Side-chain edits in a nanobody against a YCII-related domain-containing protein

The nanobody covers a patch of its target, a YCII-related domain-containing protein, where a largely hydrophobic helical surface lies beside a strand and two loops rich in glycine, proline and aspartate. Every structure and every effect on binding described here is computed by a model, and none is measured.

Target sequence: MYAVSFYDADPDAGPEHFQRLVDTYPRHKAYLDEFAKGGEVLMIGTFGDPGTQGSMAIFRSREAAERFRADDPFWTEGLVYRSRILDWNPAVFAET

Starting nanobody: QVQLQESGGGLVQPGGSLRLSCAASGFTFSDQSMYWVRQAPEKGLEWVSVIKRDASKKYYADSVKGRFTVSRDNAKNTLYLQMNSLKPEDAAQYYCAKINNDPYDPFELVRGQGTQVTVSS

The predicted pose of the binder on its target:
Amino acid sequence: MYAVSFYDADPDAGPEHFQRLVDTYPRHKAYLDEFAKGGEVLMIGTFGDPGTQGSMAIFRSREAAERFRADDPFWTEGLVYRSRILDWNPAVFAET
Amino acid sequence: QVQLQESGGGLVQPGGSLRLSCAASGFTFSDQSMYWVRQAPEKGLEWVSVIKRDASKKYYADSVKGRFTVSRDNAKNTLYLQMNSLKPEDAAQYYCAKINNDPYDPFELVRGQGTQVTVSS
Repeated sequence: MYAVSFYDADPDAGPEHFQRLVDTYPRHKAYLDEFAKGGEVLMIGTFGDPGTQGSMAIFRSREAAERFRADDPFWTEGLVYRSRILDWNPAVFAET
Repeated sequence: QVQLQESGGGLVQPGGSLRLSCAASGFTFSDQSMYWVRQAPEKGLEWVSVIKRDASKKYYADSVKGRFTVSRDNAKNTLYLQMNSLKPEDAAQYYCAKINNDPYDPFELVRGQGTQVTVSS
């Protein structure tokens, strides 16, 4: 059972909120890089318009997703508008 | 290739007005939130305004609120900034921008070359 973690965008966020994200991103990136050494995060990315659509990541377990979020600078500093963690059972199709 | 080209800058007296335009190409403009940012000499980049993709939500930095109006024409792939009651502190290079969706640097700005706004001071 994998888990998908969403950080949803704030529909009311203004330029000042985005500046806080930009300023915090190097610490978030350093945290992500260290966490990723454990092999528990499989994929992470932003949607096409991250300012409106946010981002998601795929983890090997719900426990891993919750542990990542708990110490993520984006989360601990109150920059995440809404977080959703869902159990996810993927089917893999042949590459076309 | 993403391309953003700003225009409409110039010299204006305090209290004056300017209208900036940004022509966009190389991406689906109507799917993107768009931003105005500015940079004065030897200063960091300052976020000025954001307009969401359907133009229903607009936000401004406190320093420009009530004086600047952002708008967009999705049919023409064009972003606008109407600047009224200009002050000397508004003088800067103005850029239109979008957020990069590169998974390795998702908060990098993609911006044009900018257009200079000078307020006589």

Residues are numbered sequentially along each chain, without an antibody numbering scheme. Each variant is built on and compared with the template, meaning the best design so far. Edits are always in the binder, and target residues are labelled as such.

Variant 1. N100H replaces a CDR3 asparagine that has no lasting contact with the target. Computed binding is essentially unchanged, and the template stays. The histidine finds no partner either, which probably explains the result, although the neighboring binder residue N101 moves its hydrogen bond from the backbone of target G48 to target T46.

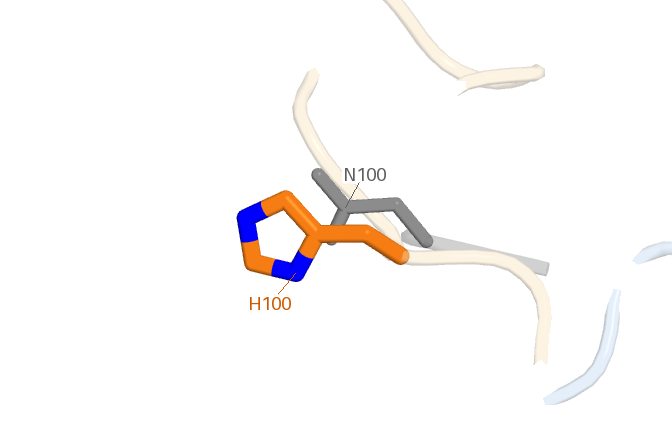
N100H, with the old side chain in gray and the new one in orange; target residues, blue in close-ups, are too distant to appear here. The close-ups each come from a single predicted structure, whose polar contacts are dashed; the discussion ignores those that don't recur across predictions.

Variant 2. D31H/V50G changes a CDR1 aspartate that grazes target D49 and a CDR2 valine that rests on target P15. The pair is predicted to be tolerated, with no gain, and is not kept. H31 remains peripheral, G50 loses the proline contact, and binder Y59 loses its hydrogen bond to target D12. These contacts appear dispensable in this template.

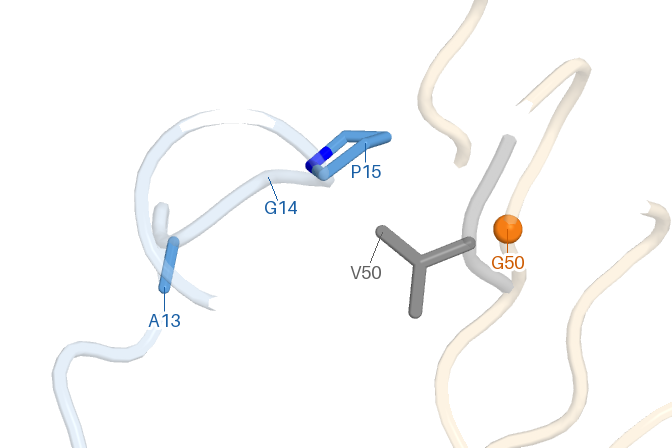
V50G beside target A13, G14 and P15.

Variant 3. F107Y adds a hydroxyl to the CDR3 phenylalanine lying against target Y25 and F74. Computed binding goes up sharply, and this variant becomes the template. The tyrosine keeps both contacts and also reaches target L21, T46 and P50. In the binder framework, the backbones of L45 and W47 now hydrogen-bond to target Q19, and W47 meets target V22, although some earlier hydrogen bonds are lost. The gain may reflect closer seating of the whole nanobody, since the hydroxyl itself shows no hydrogen bond to the target.

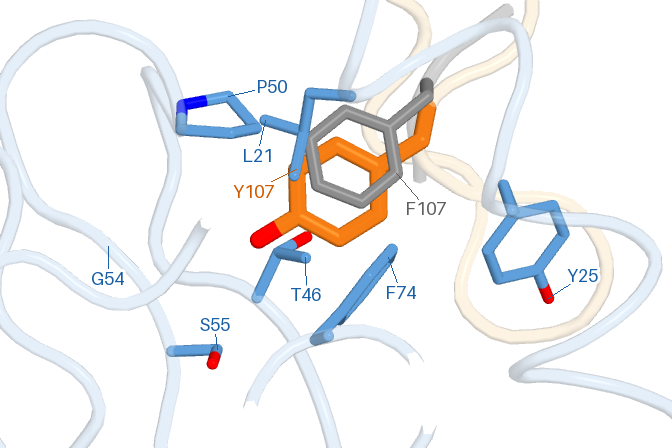
F107Y among target L21, Y25, T46, P50 and F74.

Variant 4. I99G removes a CDR3 side chain that sits against target F18 and V22. By the model, the variant is far less likely to bind, and it is dropped. No reliable pose emerges, so its contacts cannot be read. Glycine probably leaves a gap over the hydrophobic helix and makes the loop more flexible.

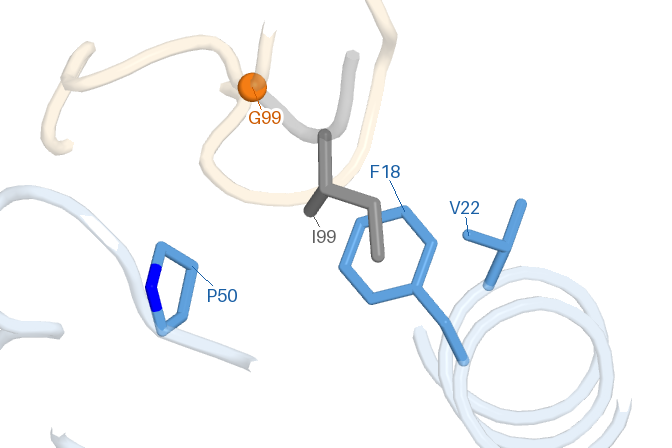
I99G with target F18, V22 and P50.

Variant 5. S33Y/R53Y replaces a CDR1 serine that hydrogen-bonds to target D49 and T52, and a CDR2 arginine that leans on target Q53. The calculation strongly disfavors the pair, and the template stands. The model cannot place this nanobody with confidence. A ring may be too large for the serine's polar niche, but either edit could be responsible.

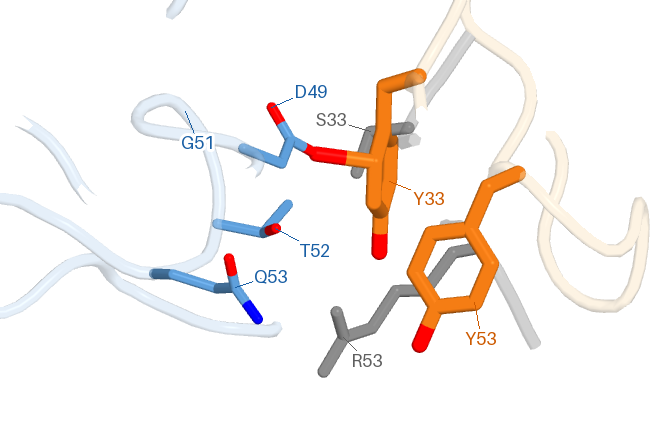
S33Y/R53Y near target D49, G51, T52 and Q53.

Variant 6. N100R puts a long, positive side chain in place of an asparagine that now just brushes target P50. The variant is level with the template by the score and is not adopted. Arginine makes no steady contact, while hydrogen bonds gained by binder N101 and Y104 come with losses elsewhere. As with histidine, the side chain at this position seems to contribute little.

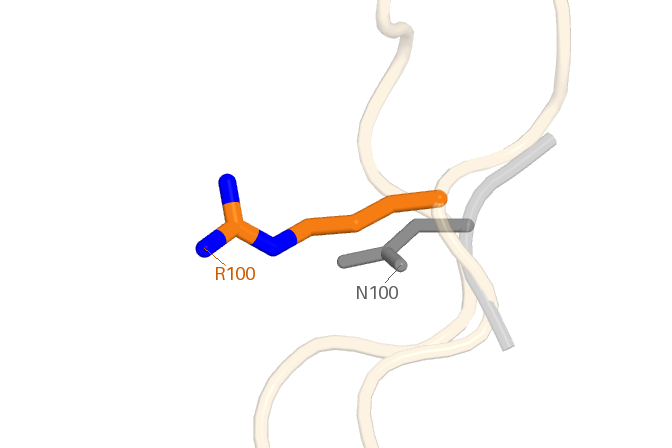
N100R, with no target residue near enough to be drawn.

Variant 7. K52Y/Y104E changes a CDR2 lysine that hydrogen-bonds to the backbone of target G51, and a CDR3 tyrosine that skims target Y25 and K29. The pair is predicted to be advantageous and is carried forward. Y52 lies against target P11, F18 and T52 and hydrogen-bonds to the backbone of target A13, while E104 has no steady partner. Binder K57 also gains contact with target P11, and binder I99 with target P50. A ring bridging both target loops is a plausible cause, although the two edits are not tested separately.

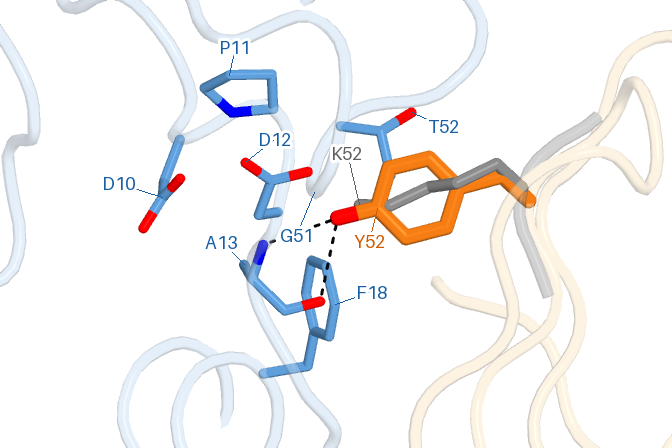
K52Y among target P11, A13, F18, G51 and T52.

Variant 8. Y59K/I99T replaces a CDR2 tyrosine that covers target D12 and G14, hydrogen-bonding to the former, and the isoleucine touching target F18, V22 and P50. Computed binding goes down steeply, so neither edit is kept. K59 forms a salt bridge with target D12, and T99 hydrogen-bonds to target D49. However, the isoleucine's packing disappears, as do the CDR1 hydrogen bonds to target G48 and D49. The new polar contacts, which carry a cost in shedding water, probably cannot repay those losses.

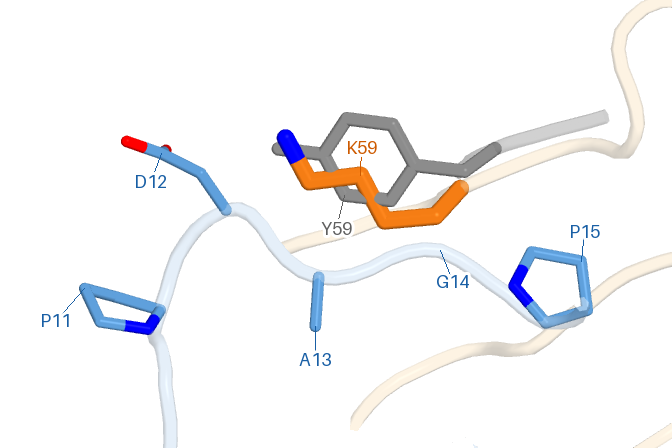
Y59K beside the target stretch from P11 to P15.

Variant 9. Y35S/Y107F shortens a CDR1 tyrosine resting on target F18 and takes the hydroxyl off the ring nestled among target L21, Y25, T46, P50 and F74. The model finds this variant about as likely to bind as the template, which is retained. S35 hardly reaches target F18, but F107 keeps all of the tyrosine's partners. This suggests that the hydroxyl is unnecessary in the present template, despite the large effect in variant 3.

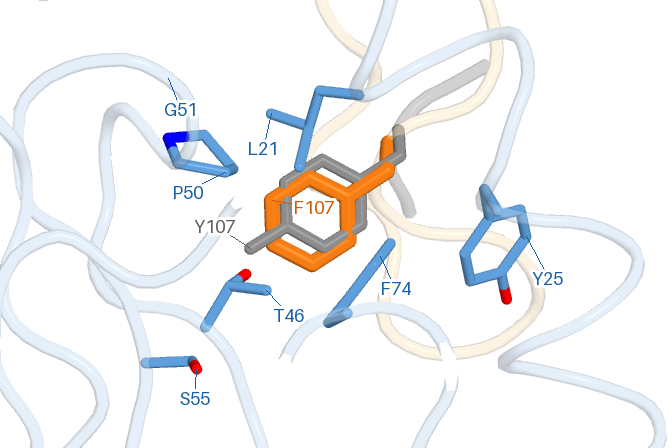
Y107F surrounded by target L21, Y25, T46, P50 and F74.

Variant 10. N101Y/Y107K alters a CDR3 asparagine that hydrogen-bonds to the backbone of target G48 and touches target P50, along with the tyrosine in the pocket by target Y25 and F74. The combination is predicted to be severely damaging and is discarded. It yields no dependable pose. Burying a lysine charge in a mostly nonpolar pocket is probably costly, and a ring at binder position 101 may also crowd the target loop.

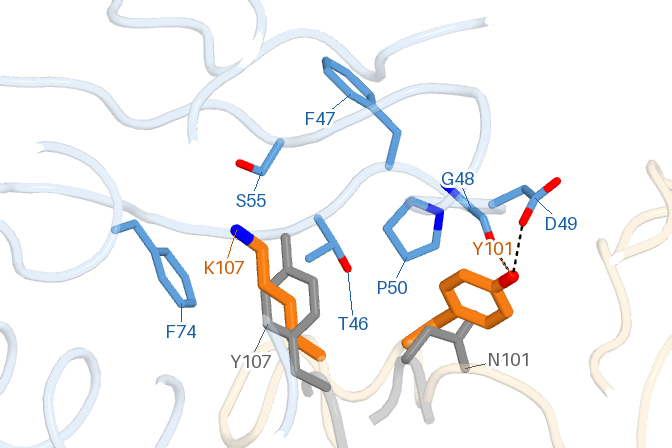
N101Y/Y107K with target T46, G48, D49, P50 and F74.

Variant 11. Y52L/N101S replaces the tyrosine spanning target P11, A13, F18 and T52, and the asparagine on target G48 and P50. By the score, the result is far inferior to the template and is set aside. S101 preserves the asparagine's contacts and adds a backbone hydrogen bond to target T46. L52 only grazes target T52, and binder K57 lets go of target P11. The contacts point toward the missing tyrosine as the larger problem, without isolating it.

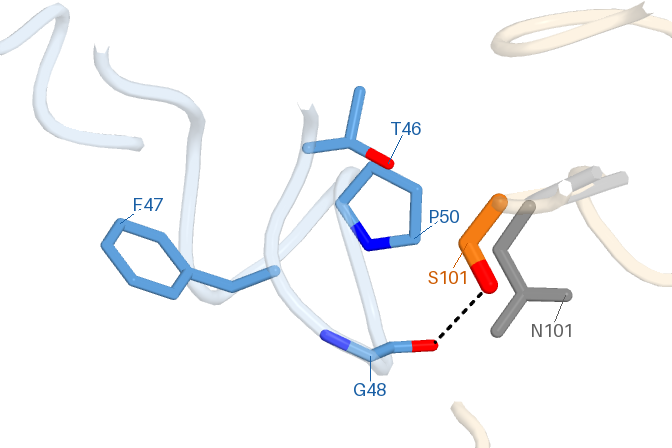
N101S next to target T46, F47, G48 and P50.

Variant 12. V50W/K57E enlarges a valine now tucked against target G14 and F18, and reverses the charge of a CDR2 lysine that contacts target P11 and forms a salt bridge with target D12. Binding becomes much less likely by the model, and the template is unchanged. No pose is trustworthy enough to inspect. Tryptophan may overfill the valine's space, and glutamate may be repelled by the acidic target loop.

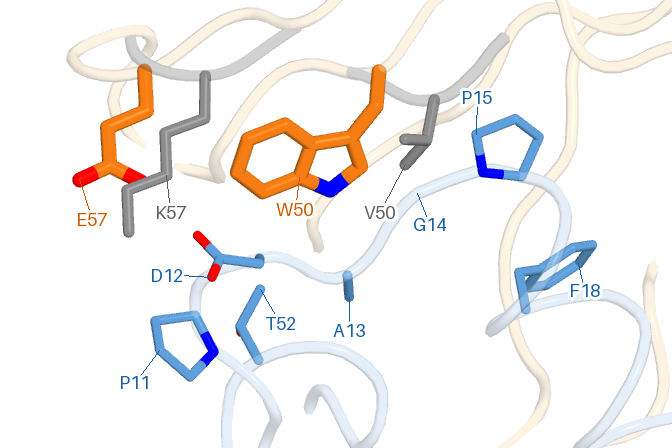
V50W/K57E near target P11, D12, G14, P15 and F18.

Variant 13. Y107W/L109F enlarges both the tyrosine in the pocket between target Y25 and P50 and a CDR3 leucine in faint contact with target V22. This pair is heavily disfavored by the calculation and goes no further. W107 keeps most pocket contacts but loses target P50, and F109 has no stable contact. Binder Y52 also loses its hold on target A13 and F18, so the added bulk may shift the nanobody enough to disturb CDR2.

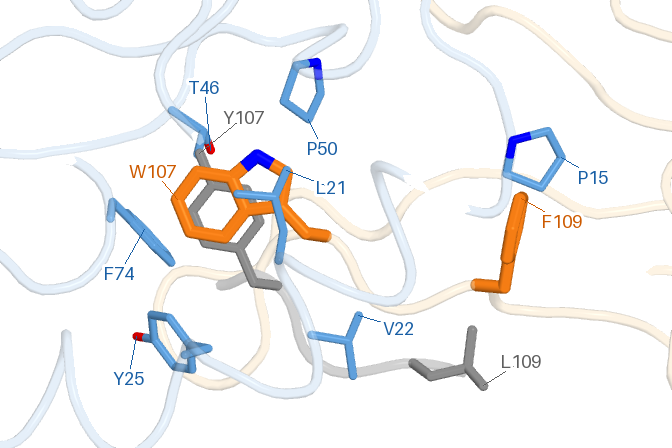
Y107W/L109F with target L21, V22, Y25, T46, P50 and F74.

Variant 14. N101Q/Y107T lengthens the asparagine on target G48 and P50 and puts a small polar residue in place of the tyrosine against target Y25 and F74. Computed binding falls a long way, and the edits are rejected. The model settles on no convincing pose. Threonine probably underfills the pocket, while glutamine may be too long to keep the hydrogen bond to the target backbone.

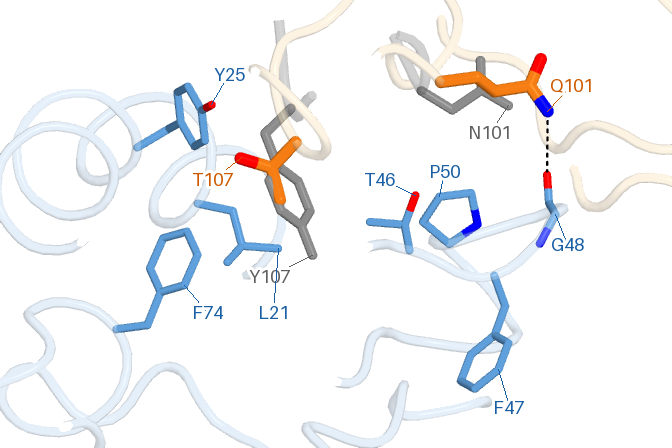
N101Q/Y107T among target L21, Y25, T46, G48, P50 and F74.

Variant 15. R53Q/P106W changes an arginine at the fringe of target D49 and Q53, and a CDR3 proline resting on target Y25. The calculation has no real preference, so the template remains. The new glutamine hydrogen-bonds to target D49 and T52. The tryptophan spreads over target Y25, I44, G45 and T46, hydrogen-bonding to the last, while binder Y52 loses contact with target F18. The contacts do not explain why these additions bring no predicted gain.

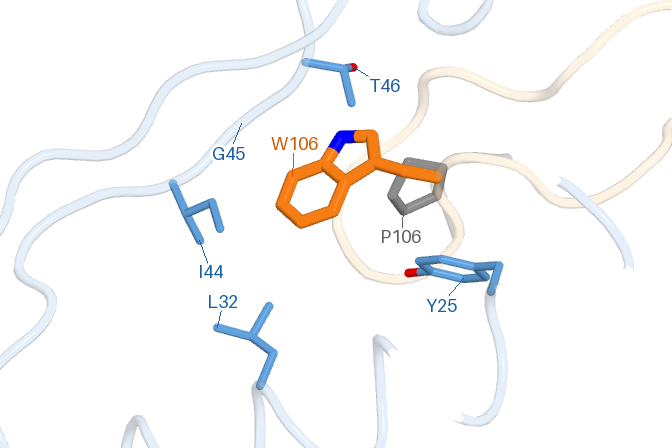
P106W beside target Y25, L32, I44, G45 and T46.

Variant 16. Y107L/E108T replaces the tyrosine touching target L21, Y25, T46, P50 and F74, and the adjacent glutamate, which has no steady contact. The variant is superior by the score and becomes the template. L107 keeps all those partners except target L21, T108 settles against target Y25, and binder R53 now lies against target D49. The pocket apparently accepts an aliphatic side chain, although the gain cannot be assigned to either edit alone.

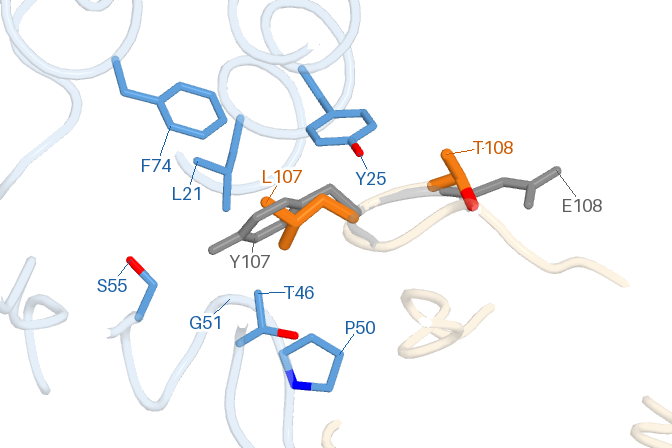
Y107L/E108T with target L21, Y25, T46, P50 and F74.

Variant 16 is the best design overall. It differs from the start by K52Y/Y104E/F107L/E108T, has a confidently modelled interface, and is predicted to be far more likely to bind.

Final nanobody: QVQLQESGGGLVQPGGSLRLSCAASGFTFSDQSMYWVRQAPEKGLEWVSVIYRDASKKYYADSVKGRFTVSRDNAKNTLYLQMNSLKPEDAAQYYCAKINNDPEDPLTLVRGQGTQVTVSS

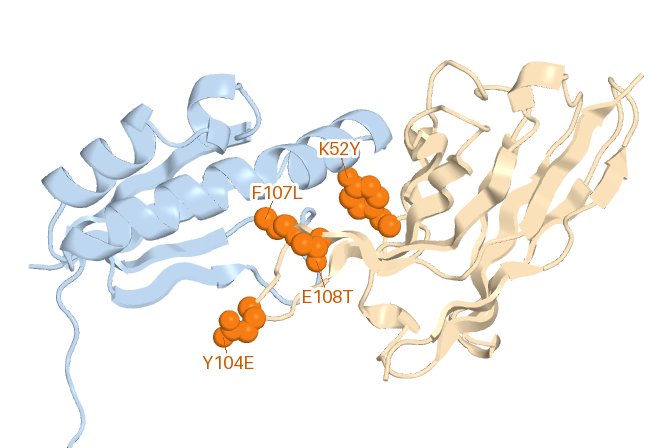
The whole final complex, with the target in pale blue, the binder in pale orange and the side chains that differ from the start as orange spheres.

Against this target, the predictions favor a hydrophobic center with well-fitted side chains. Binder position 107 fills the pocket lined by target Y25, T46, P50 and F74, where leucine, tyrosine and, in a suitable background, phenylalanine all serve. The best design pairs leucine with a threonine at 108. Binder I99 and framework W47 cover target F18 and V22. Around this center, the model favors a binder tyrosine at 52 bridging the two target loops, binder K57 and Y59 along target P11 and D12, and small polar residues at binder positions 33 and 101 beside the target loop from G48 to T52.

The predictions disfavor glycine at binder position 99. On the less direct evidence of paired edits, they also argue against threonine at 99, a charged, small or oversized residue at 107, leucine at 52, large rings at 33, 50 or 101, and a negative charge facing target D12. Binder positions 31 and 100 appear permissive, and extra contacts at the rim do not by themselves raise computed binding.